# Antibody Fv variants against a Bacteroidota winged helix-turn-helix domain-containing protein

Target sequence: MITEKLKNDVRTVLATLEEEGMMSVGELVYYTNLEEQDIMQVLAWLNEEKKVYLSSEKKRDCHVMLIY

Starting Fv, numbered sequentially along each chain: VH: EVQLQQSGAELVKPGASVKLSCKASGYDFTKYRMYWVKQRPGQGPEWIGEINPRNGGTKFNEKFKSKATLTVDKSSSTAYIQLSSLTSEDSAVYYCSSAPPYFDDDEYEVYWGQGTTLTVSS VL: DVVMTQTPKFLLVSAGDRVTITCKASQSVSDYVAWYQQKPGQSPKLLIYYASDRYTGVPDRFTGSGYGTDFTFTISAVQAEDLAVYFCQQSYRGPPTFGGGTKLEIK

Backbone model:
């Protein structure tokens, strides 16, 4: 189900969150240089895996933090 | 209430350095990035860079990377920008800005300091 | 850097007029465009984010639209208190960049 692109994007987003801490979706787009839709796909995956906390269901108001 | 209070106007000589401050109150200073904007009269604002108060990490517009140094003091909830090797091109208003989040699903909020005028006299 | 080309640079209008300001991005910025109002002697105030979402407390007469490279900001019926400089800003690619601004004056 998971593509190689998705695996790499997940790795990139996780590394960014580990380094920077809590981030908005817009900051993730900026810091990772990924497209917004790829960020949203990664966050949906990580949320299903219970690896992130999302502060809002609205993507544009949402802040993301790792669950340890 | 969230407030970003910036230091007063500065008049400095070319070649000197200056350090401007931005004191935050009304939110958890360590959770959200603080960024700085330069604005010269008759020109669009320019984003200088940002700092993560939690770990001191920075990101810069390449144009300003050798000009500006960003630091924070967590104990006073204050962000600083130091500008070096000043020239007349550095004369501008400098703003700090922060977007403290809400965890509730309602509002995106952006706060700005009142600005600090820097004048570099020849 | 993404260049935001904002037009026009200056508008002189009467109260009640419709104002339209445009920004063109040198490359796609999706809808990560904000519009700011800056009144004389004040810091910038966010009006629109994500190209079309009104910030809290912003009157309905302020609207934005666009996606990709072409963005429009409109004031449907200008009021005297709208005297300001208006800026677009993209935040899709680093560094965030601003348009050159539009100075709006009211007759």
């Amino acid at each position: 189900m998971i593509t190689e692109k998705l695996k790499n994007d997940v790795r990139t987003v996780l590394a960014t969150l580990e380094e920077e801490g809590m981030m908005s979706v817009g900051e993730l787009v900026y810091y990772t240089n990924l497209e917004e839709q790829d960020i949203m796909q990664v966050l949906a995956w990580l949320n299903e895996e219970k690896k992130v906390y999302l502060s809002s269901e609205k993507k544009r108001d949402c802040h993301v933090m790792l669950i340890y | 209430e969230v407030q970003l209070q910036q230091s007063g106007a500065e008049l400095v000589k070319p070649g000197a350095s200056v350090k401007l401050s931005c004191k935050a109150s009304g939110y958890d200073f360590t959770k959200y990035r603080m960024y700085w904007v330069k604005q010269r009269p008759g020109q669009g604002p320019e984003w200088i860079g940002e700092i993560n108060p939690r770990n001191g990490g920075t990101k810069f517009n390449e144009k300003f990377k050798s000009k500006a140094t960003l630091t924070v003091d967590k104990s006073s909830s204050t962000a600083y920008i130091q500008l070096s090797s000043l020239t007349s091109e550095d004369s501008a208003v400098y703003y700090c800005s922060s977007a403290p989040p809400y965890f509730d699903d309602d509002e995106y909020e952006v706060y700005w300091g009142q600005g600090t005028t820097l004048t570099v006299s020849s | 850097d993404v260049v935001m080309t904002q037009t026009p640079k200056f508008l002189l209008v009467s109260a009640g007029d419709r104002v339209t300001i445009t920004c063109k991005a040198s490359q796609s910025v999706s809808d990560y465009v904000a519009w700011y109002q800056q009144k004389p002697g004040q810091s910038p105030k966010l009006l629109i984010y994500y190209a079309s979402d009104r910030y809290t407390g912003v009157p309905d007469r302020f609207t934005g639209s666009g996606y990709g490279t072409d963005f429009t900001f409109t004031i449907s019926a200008v009021q005297a208190e709208d005297l300001a400089v208006y800026f677009c800003q993209q935040s899709y690619r680093g560094p965030p960049t601003f348009g050159g601004g539009t100075k709006l004056e009211i007759k």

All structures and binding outcomes described here were predicted by computation, and none was measured.

## 1. VH Pro101 to Asp and VH Phe103 to Tyr

Together, these CDR-H3 changes gave stronger predicted binding than the parent, here the starting Fv. Pro101 had made no steady contact, whereas Asp101 hydrogen-bonded to target Ser55 and His63 and formed a salt bridge with target Lys59. Tyr103 gave up the packing of Phe103 against target Met22, Tyr53 and Ser55. Elsewhere, new hydrogen bonds linked VH Tyr35 to target Glu27 and the VH Glu107 backbone to target Lys59. Polar gains may have outweighed the lost packing, though neither change was tested alone. The variant became the parent.

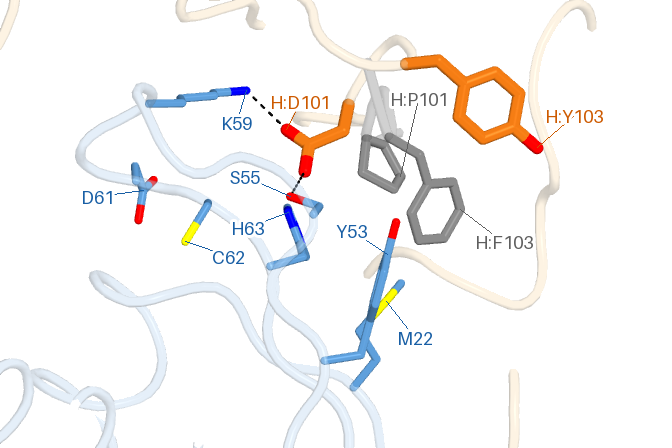
VH Pro101 to Asp and Phe103 to Tyr, with old side chains gray, new ones orange, and target residues, including Met22, Ser55, Lys59 and His63, blue. Dashes in these pictures mark polar contacts in a single prediction; the description keeps to bonds found in a majority of the models.

## 2. VL Asp31 to Glu

Predicted binding was far weaker with this CDR-L1 change, which was dropped. Asp31 had paired with target Arg60 while lying near the like-charged target Glu36. The variant could not be placed reliably; the longer side chain may have upset that balance of attraction and repulsion.

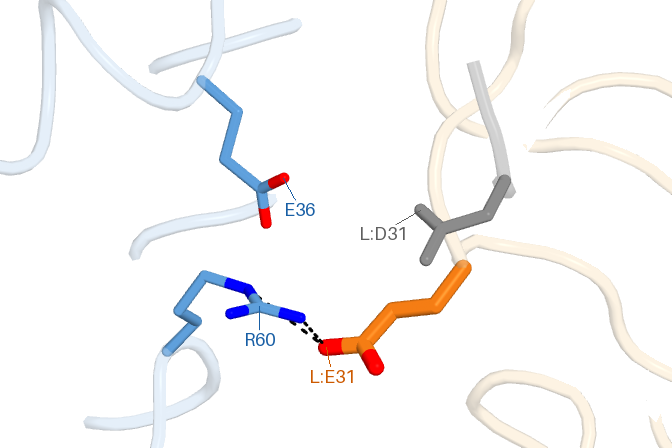
VL Asp31 to Glu, with target Glu36 and Arg60.

## 3. VL Arg93 to Ser and VL Gly94 to Ala

This CDR-L3 pair weakened predicted binding and was not kept. Arg93 had hydrogen-bonded to the backbone of target Val29 and Asn33 and formed a salt bridge with target Glu35, while Gly94 grazed target Tyr30. The Fv adopted a different pose, in which the new residues only brushed the target's N-terminus, perhaps because serine could not replace the arginine anchor.

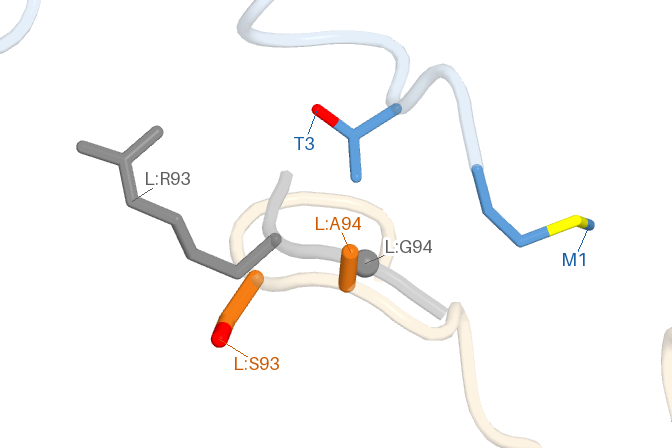
VL Arg93 to Ser and Gly94 to Ala near target Met1 and Thr3, with the old binder superposed on the new pose.

## 4. VH Tyr35 to Arg

Arginine at this CDR-H1 position made predicted binding stronger. The tyrosine's hydrogen bond to target Glu27 became a salt bridge, suggesting that a positive charge suited this acidic spot. The change was carried into the parent.

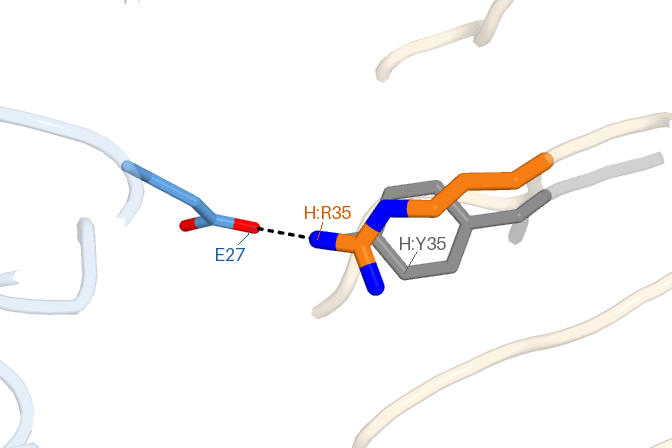
VH Tyr35 to Arg, with target Glu27.

## 5. VH Asp101 to Ile

The variant was predicted to bind more weakly, so Asp101 stayed. Isoleucine still rested against target His63 but could not reproduce the hydrogen bonds to target Ser55 and His63 or the salt bridge with target Lys59. The VH Glu107 backbone also lost its bond to that lysine. Nonpolar contact alone appeared insufficient here.

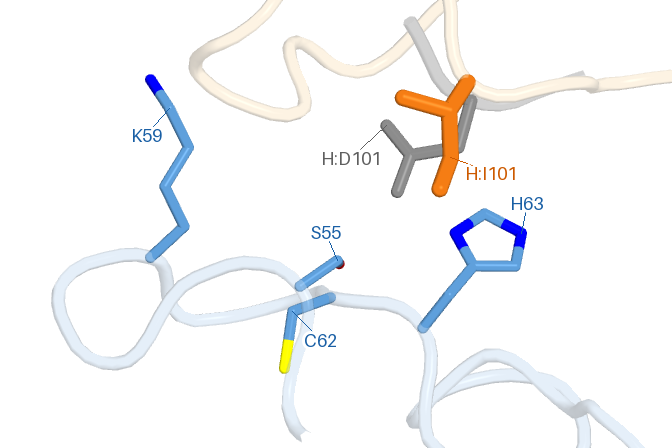
VH Asp101 to Ile, with target Ser55, Lys59 and His63.

## 6. VL Tyr32 to Phe

Removing this CDR-L1 hydroxyl left predicted binding far weaker, and the tyrosine was retained. It had packed against target Val29 and Glu36 and hydrogen-bonded to the latter. No dependable pose emerged with phenylalanine, which suggested that the ring needed its hydroxyl beside the carboxylate.

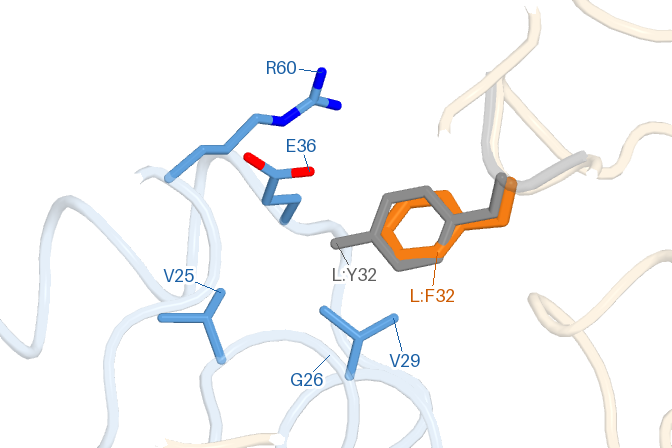
VL Tyr32 to Phe, overlaid on the parent's pose, with target Val29, Glu36 and Arg60.

## 7. VH Ala99 to Asn

Predicted binding was essentially unchanged by this CDR-H3 substitution. Both residues made only glancing contact with target His63, so the amide apparently found no partner. VH Arg54 lost its hydrogen bond to the target Glu20 backbone at no evident cost. The parent was kept.

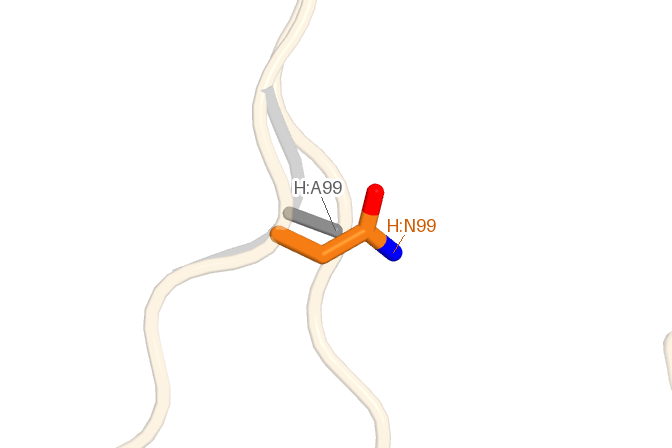
VH Ala99 to Asn, with no target residue near enough to be drawn.

## 8. VL Arg93 to Ser

On its own, this change gave far weaker predicted binding and was discarded. In the parent, Arg93 packed against target Asn33, hydrogen-bonded to the backbone of target Asn33 and Leu34, and paired with target Glu35. Serine lacks both the reach and the charge, which plausibly explained why the pose became uncertain.

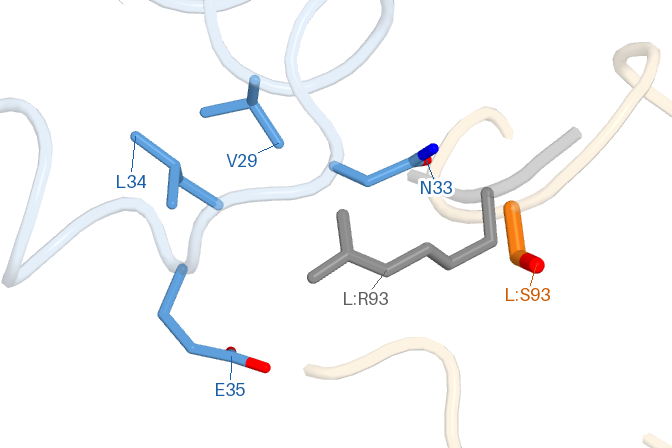
VL Arg93 to Ser, overlaid on the parent's pose, with target Asn33, Leu34 and Glu35.

## 9. VH Tyr32 to Leu and VL Tyr50 to Arg

Far weaker predicted binding followed these changes, and neither was adopted. VH Tyr32 in CDR-H1 had lain against target Met22 and His63, and VL Tyr50 in CDR-L2 against target Arg60. No reliable complex was obtained. Lost aromatic packing or repulsion between the arginines could have been responsible.

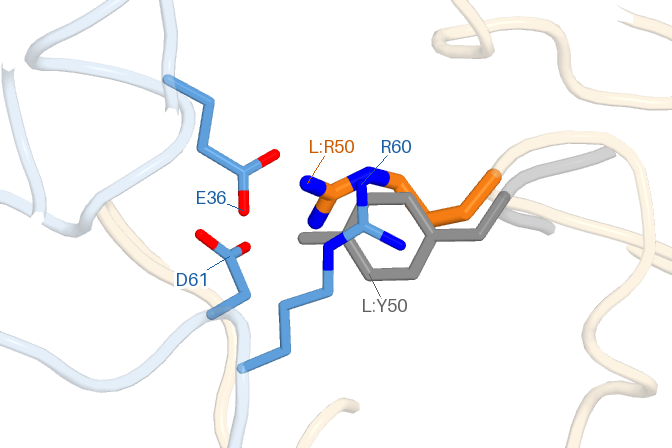
VL Tyr50 to Arg, overlaid on the parent's pose, with target Glu36, Arg60 and Asp61.

## 10. VH Arg35 to Tyr and VL Arg93 to Tyr

With both arginines replaced, predicted binding was far weaker, and the parent stood. The changes removed the positive partners of target Glu27 and Glu35, respectively, and left the pose unresolved. Tyr35 had supported a pose in earlier designs, so suspicion fell mainly on VL position 93.

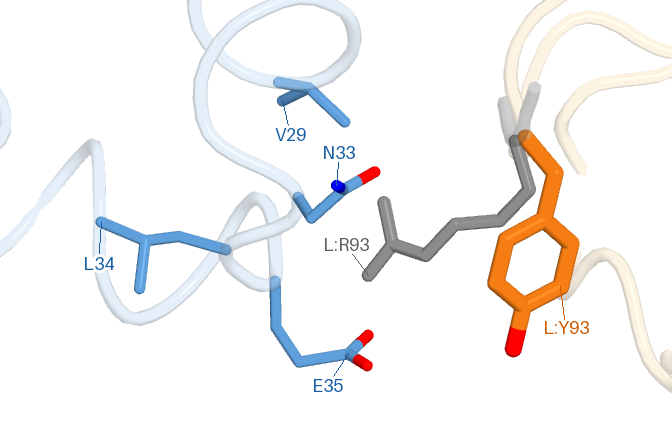
VL Arg93 to Tyr, overlaid on the parent's pose, with target Asn33, Leu34 and Glu35.

## 11. VH Tyr32 to Leu and VL Gly94 to Tyr

This combination, too, was predicted to bind far more weakly and was set aside. Tyr94 packed against target Tyr30, but Leu32 lost the contacts with target Met22 and His63. Nearby, VH Lys31 and Arg33 lost contacts with target Met22, and VH Arg35 its salt bridge. New contacts from VH Arg33 to target Tyr31 and VH Tyr103 to target Met22 apparently did not compensate. Either change could have disturbed CDR-H1.

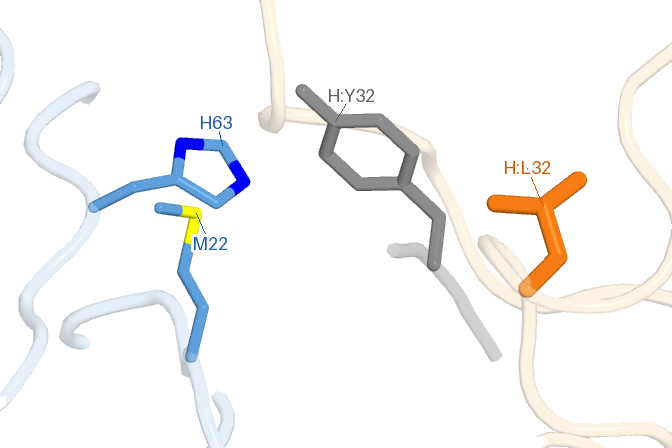
VH Tyr32 to Leu, with target Met22 and His63.

## 12. VH Asp106 to Glu and VH Tyr108 to Asp

These CDR-H3 changes made predicted binding far weaker and were rejected. Asp106 had only skimmed target Ser56 and Lys59, while Tyr108 packed against target Asp61. The variant lacked a credible pose, possibly because Asp108 put a carboxylate beside another, although the changes were not separated.

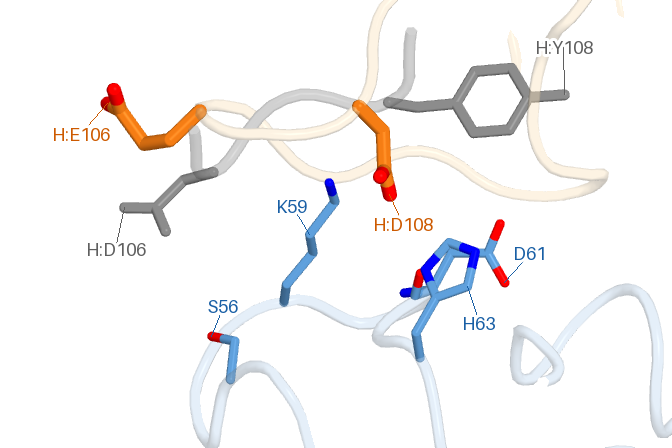
VH Asp106 to Glu and Tyr108 to Asp, overlaid on the parent's pose, with target Ser56, Lys59 and Asp61.

## 13. VH Arg33 to His and VL Tyr92 to His

The double histidine variant showed far weaker predicted binding and was not pursued. Arg33 in CDR-H1 had formed salt bridges with target Glu20 and Glu27, hydrogen-bonded to the target backbone and packed against target Met23. Tyr92 in CDR-L3 had rested on target Val29 and hydrogen-bonded to target Glu35. Histidine, shorter and mostly neutral, may have failed in either role, and no firm pose was found.

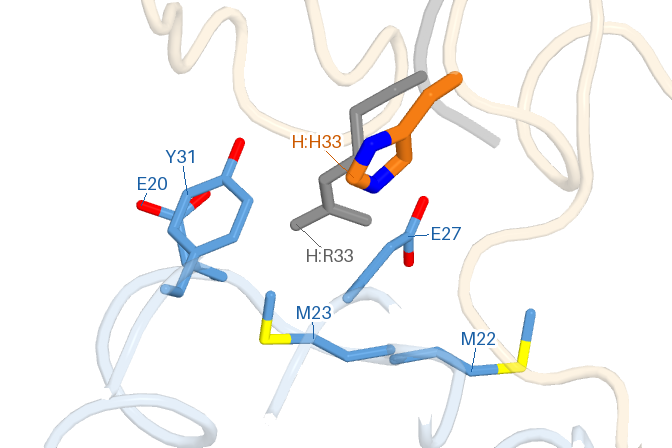
VH Arg33 to His, overlaid on the parent's pose, with target Glu20, Met22, Met23 and Glu27.

## 14. VL Arg93 to Tyr

This change alone sufficed to make predicted binding far weaker, so Arg93 remained. As with serine, the pose was uncertain. Neither a small nor an aromatic neutral residue seemed able to replace a guanidinium group that engaged both target Glu35 and the adjacent backbone.

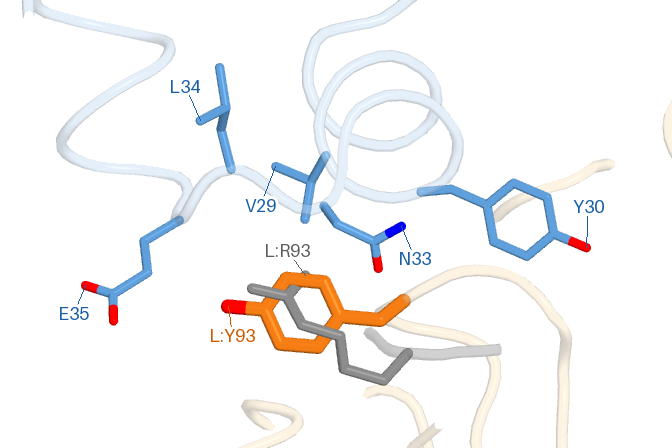
VL Arg93 to Tyr, with target Asn33, Leu34 and Glu35.

## 15. VL Pro95 to Lys

Lysine here yielded far weaker predicted binding and was not retained. Pro95 had scarcely touched target Tyr30, so its contacts did not explain the loss of a reliable pose. The proline may instead have shaped CDR-L3 and positioned VL Tyr92 and Arg93.

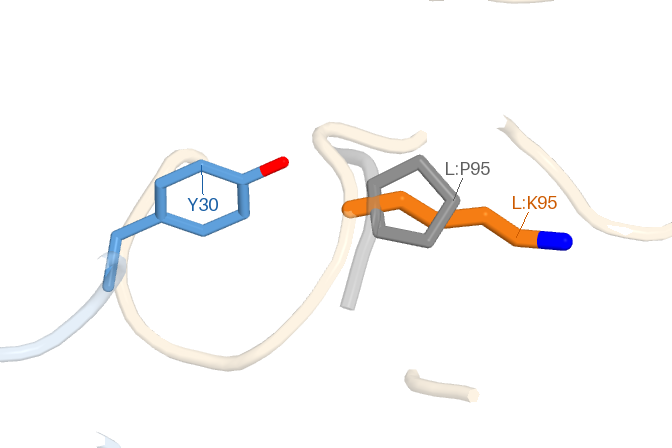
VL Pro95 to Lys, with target Tyr30.

## 16. VH Asp101 to Gln and VH Glu107 to Asp

Predicted binding stayed about level, and the parent was not replaced. Gln101 preserved the hydrogen bonds to target Ser55 and His63 without the salt bridge to target Lys59. Asp107 lost the backbone bond to that lysine and just grazed target Asp61. Set beside the isoleucine variant, this suggested that polarity mattered more than charge at position 101.

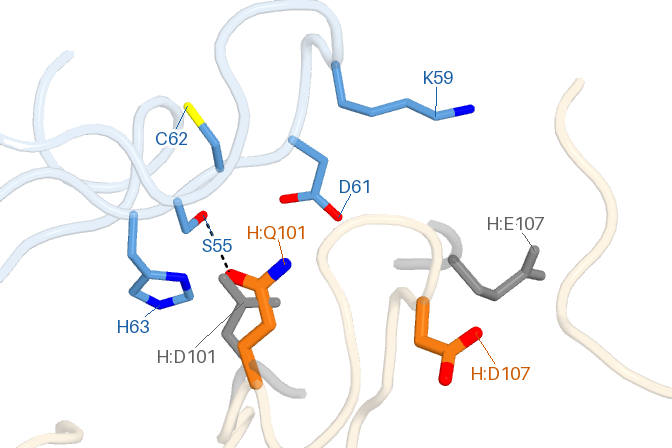
VH Asp101 to Gln and Glu107 to Asp, with target Ser55, Lys59, Asp61 and His63.

## 17. VH Tyr108 to Phe and VL Tyr92 to Asn

Replacing these tyrosines gave far weaker predicted binding, and both were kept as they were. Phe108 preserved the ring that had met target Asp61, whereas Asn92 lacked the ring and reach that had served target Val29 and Glu35. The latter seemed the likelier cause, but the variant had no trustworthy pose and neither change was isolated.

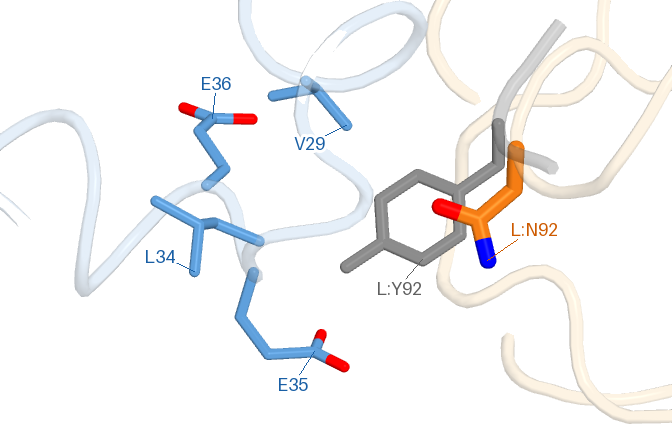
VL Tyr92 to Asn, overlaid on the parent's pose, with target Val29 and Glu35.

## 18. VL Pro96 to Leu

Stronger predicted binding resulted from this CDR-L3 change, which was adopted. Leucine packed against target Tyr30, which proline had only brushed in the parent. VH Arg35 exchanged its salt bridge with target Glu27 for a hydrogen bond to target Tyr30, and VH Asp101 lost its bond to target Ser55. Closer engagement of the aromatic side chain probably outweighed those losses.

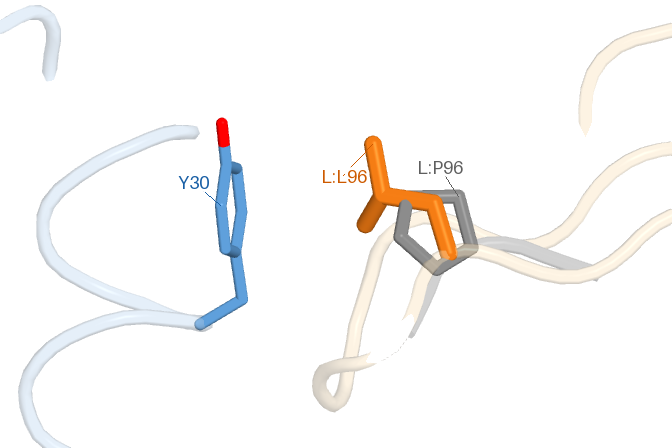
VL Pro96 to Leu, with target Tyr30.

## The final design and the target's preferences

The best design combined VH Arg35, Asp101 and Tyr103 with VL Leu96. Its interface was modelled with confidence, and its predicted binding was far stronger than that of the starting Fv.

Final Fv: VH: EVQLQQSGAELVKPGASVKLSCKASGYDFTKYRMRWVKQRPGQGPEWIGEINPRNGGTKFNEKFKSKATLTVDKSSSTAYIQLSSLTSEDSAVYYCSSAPDYYDDDEYEVYWGQGTTLTVSS VL: DVVMTQTPKFLLVSAGDRVTITCKASQSVSDYVAWYQQKPGQSPKLLIYYASDRYTGVPDRFTGSGYGTDFTFTISAVQAEDLAVYFCQQSYRGPLTFGGGTKLEIK

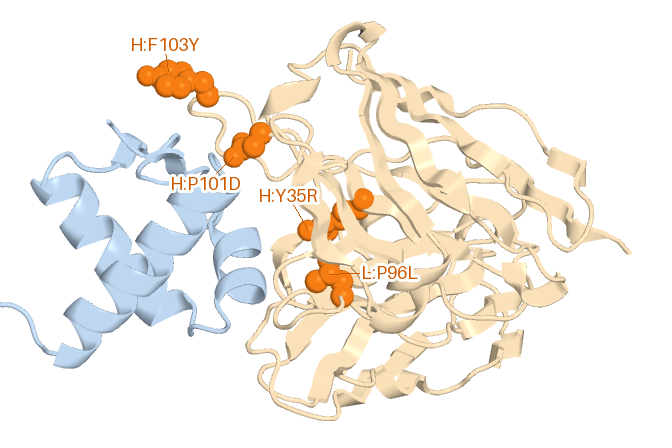
The whole final complex, with the target pale blue, the binder pale orange and side chains that differ from the start as orange spheres.

The predictions favored arginines facing the target's acidic surface: VL Arg93 at target Glu35, and VH Arg33 at target Glu20 and Glu27, although Arg33 was never changed alone. Around target Tyr30 they favored the hydrophobic VL Leu96 and VH Arg35, which served as either a charge partner or a hydrogen-bond donor. Near target Lys59 and His63, VH position 101 suited a polar side chain, while target Arg60 paired with the short acid VL Asp31.

Tyrosines supplied much of the packing. VL Tyr32 appeared to need its hydroxyl for target Glu36. Evidence for the tyrosines at VH 32 and 108 and VL 50 and 92 came only from paired changes, all unfavorable.

The predictions disfavored replacing VL Arg93 with serine or tyrosine, lengthening VL Asp31, putting isoleucine at VH 101, and exchanging VL Pro95 for lysine, despite that proline's slight contact with the target.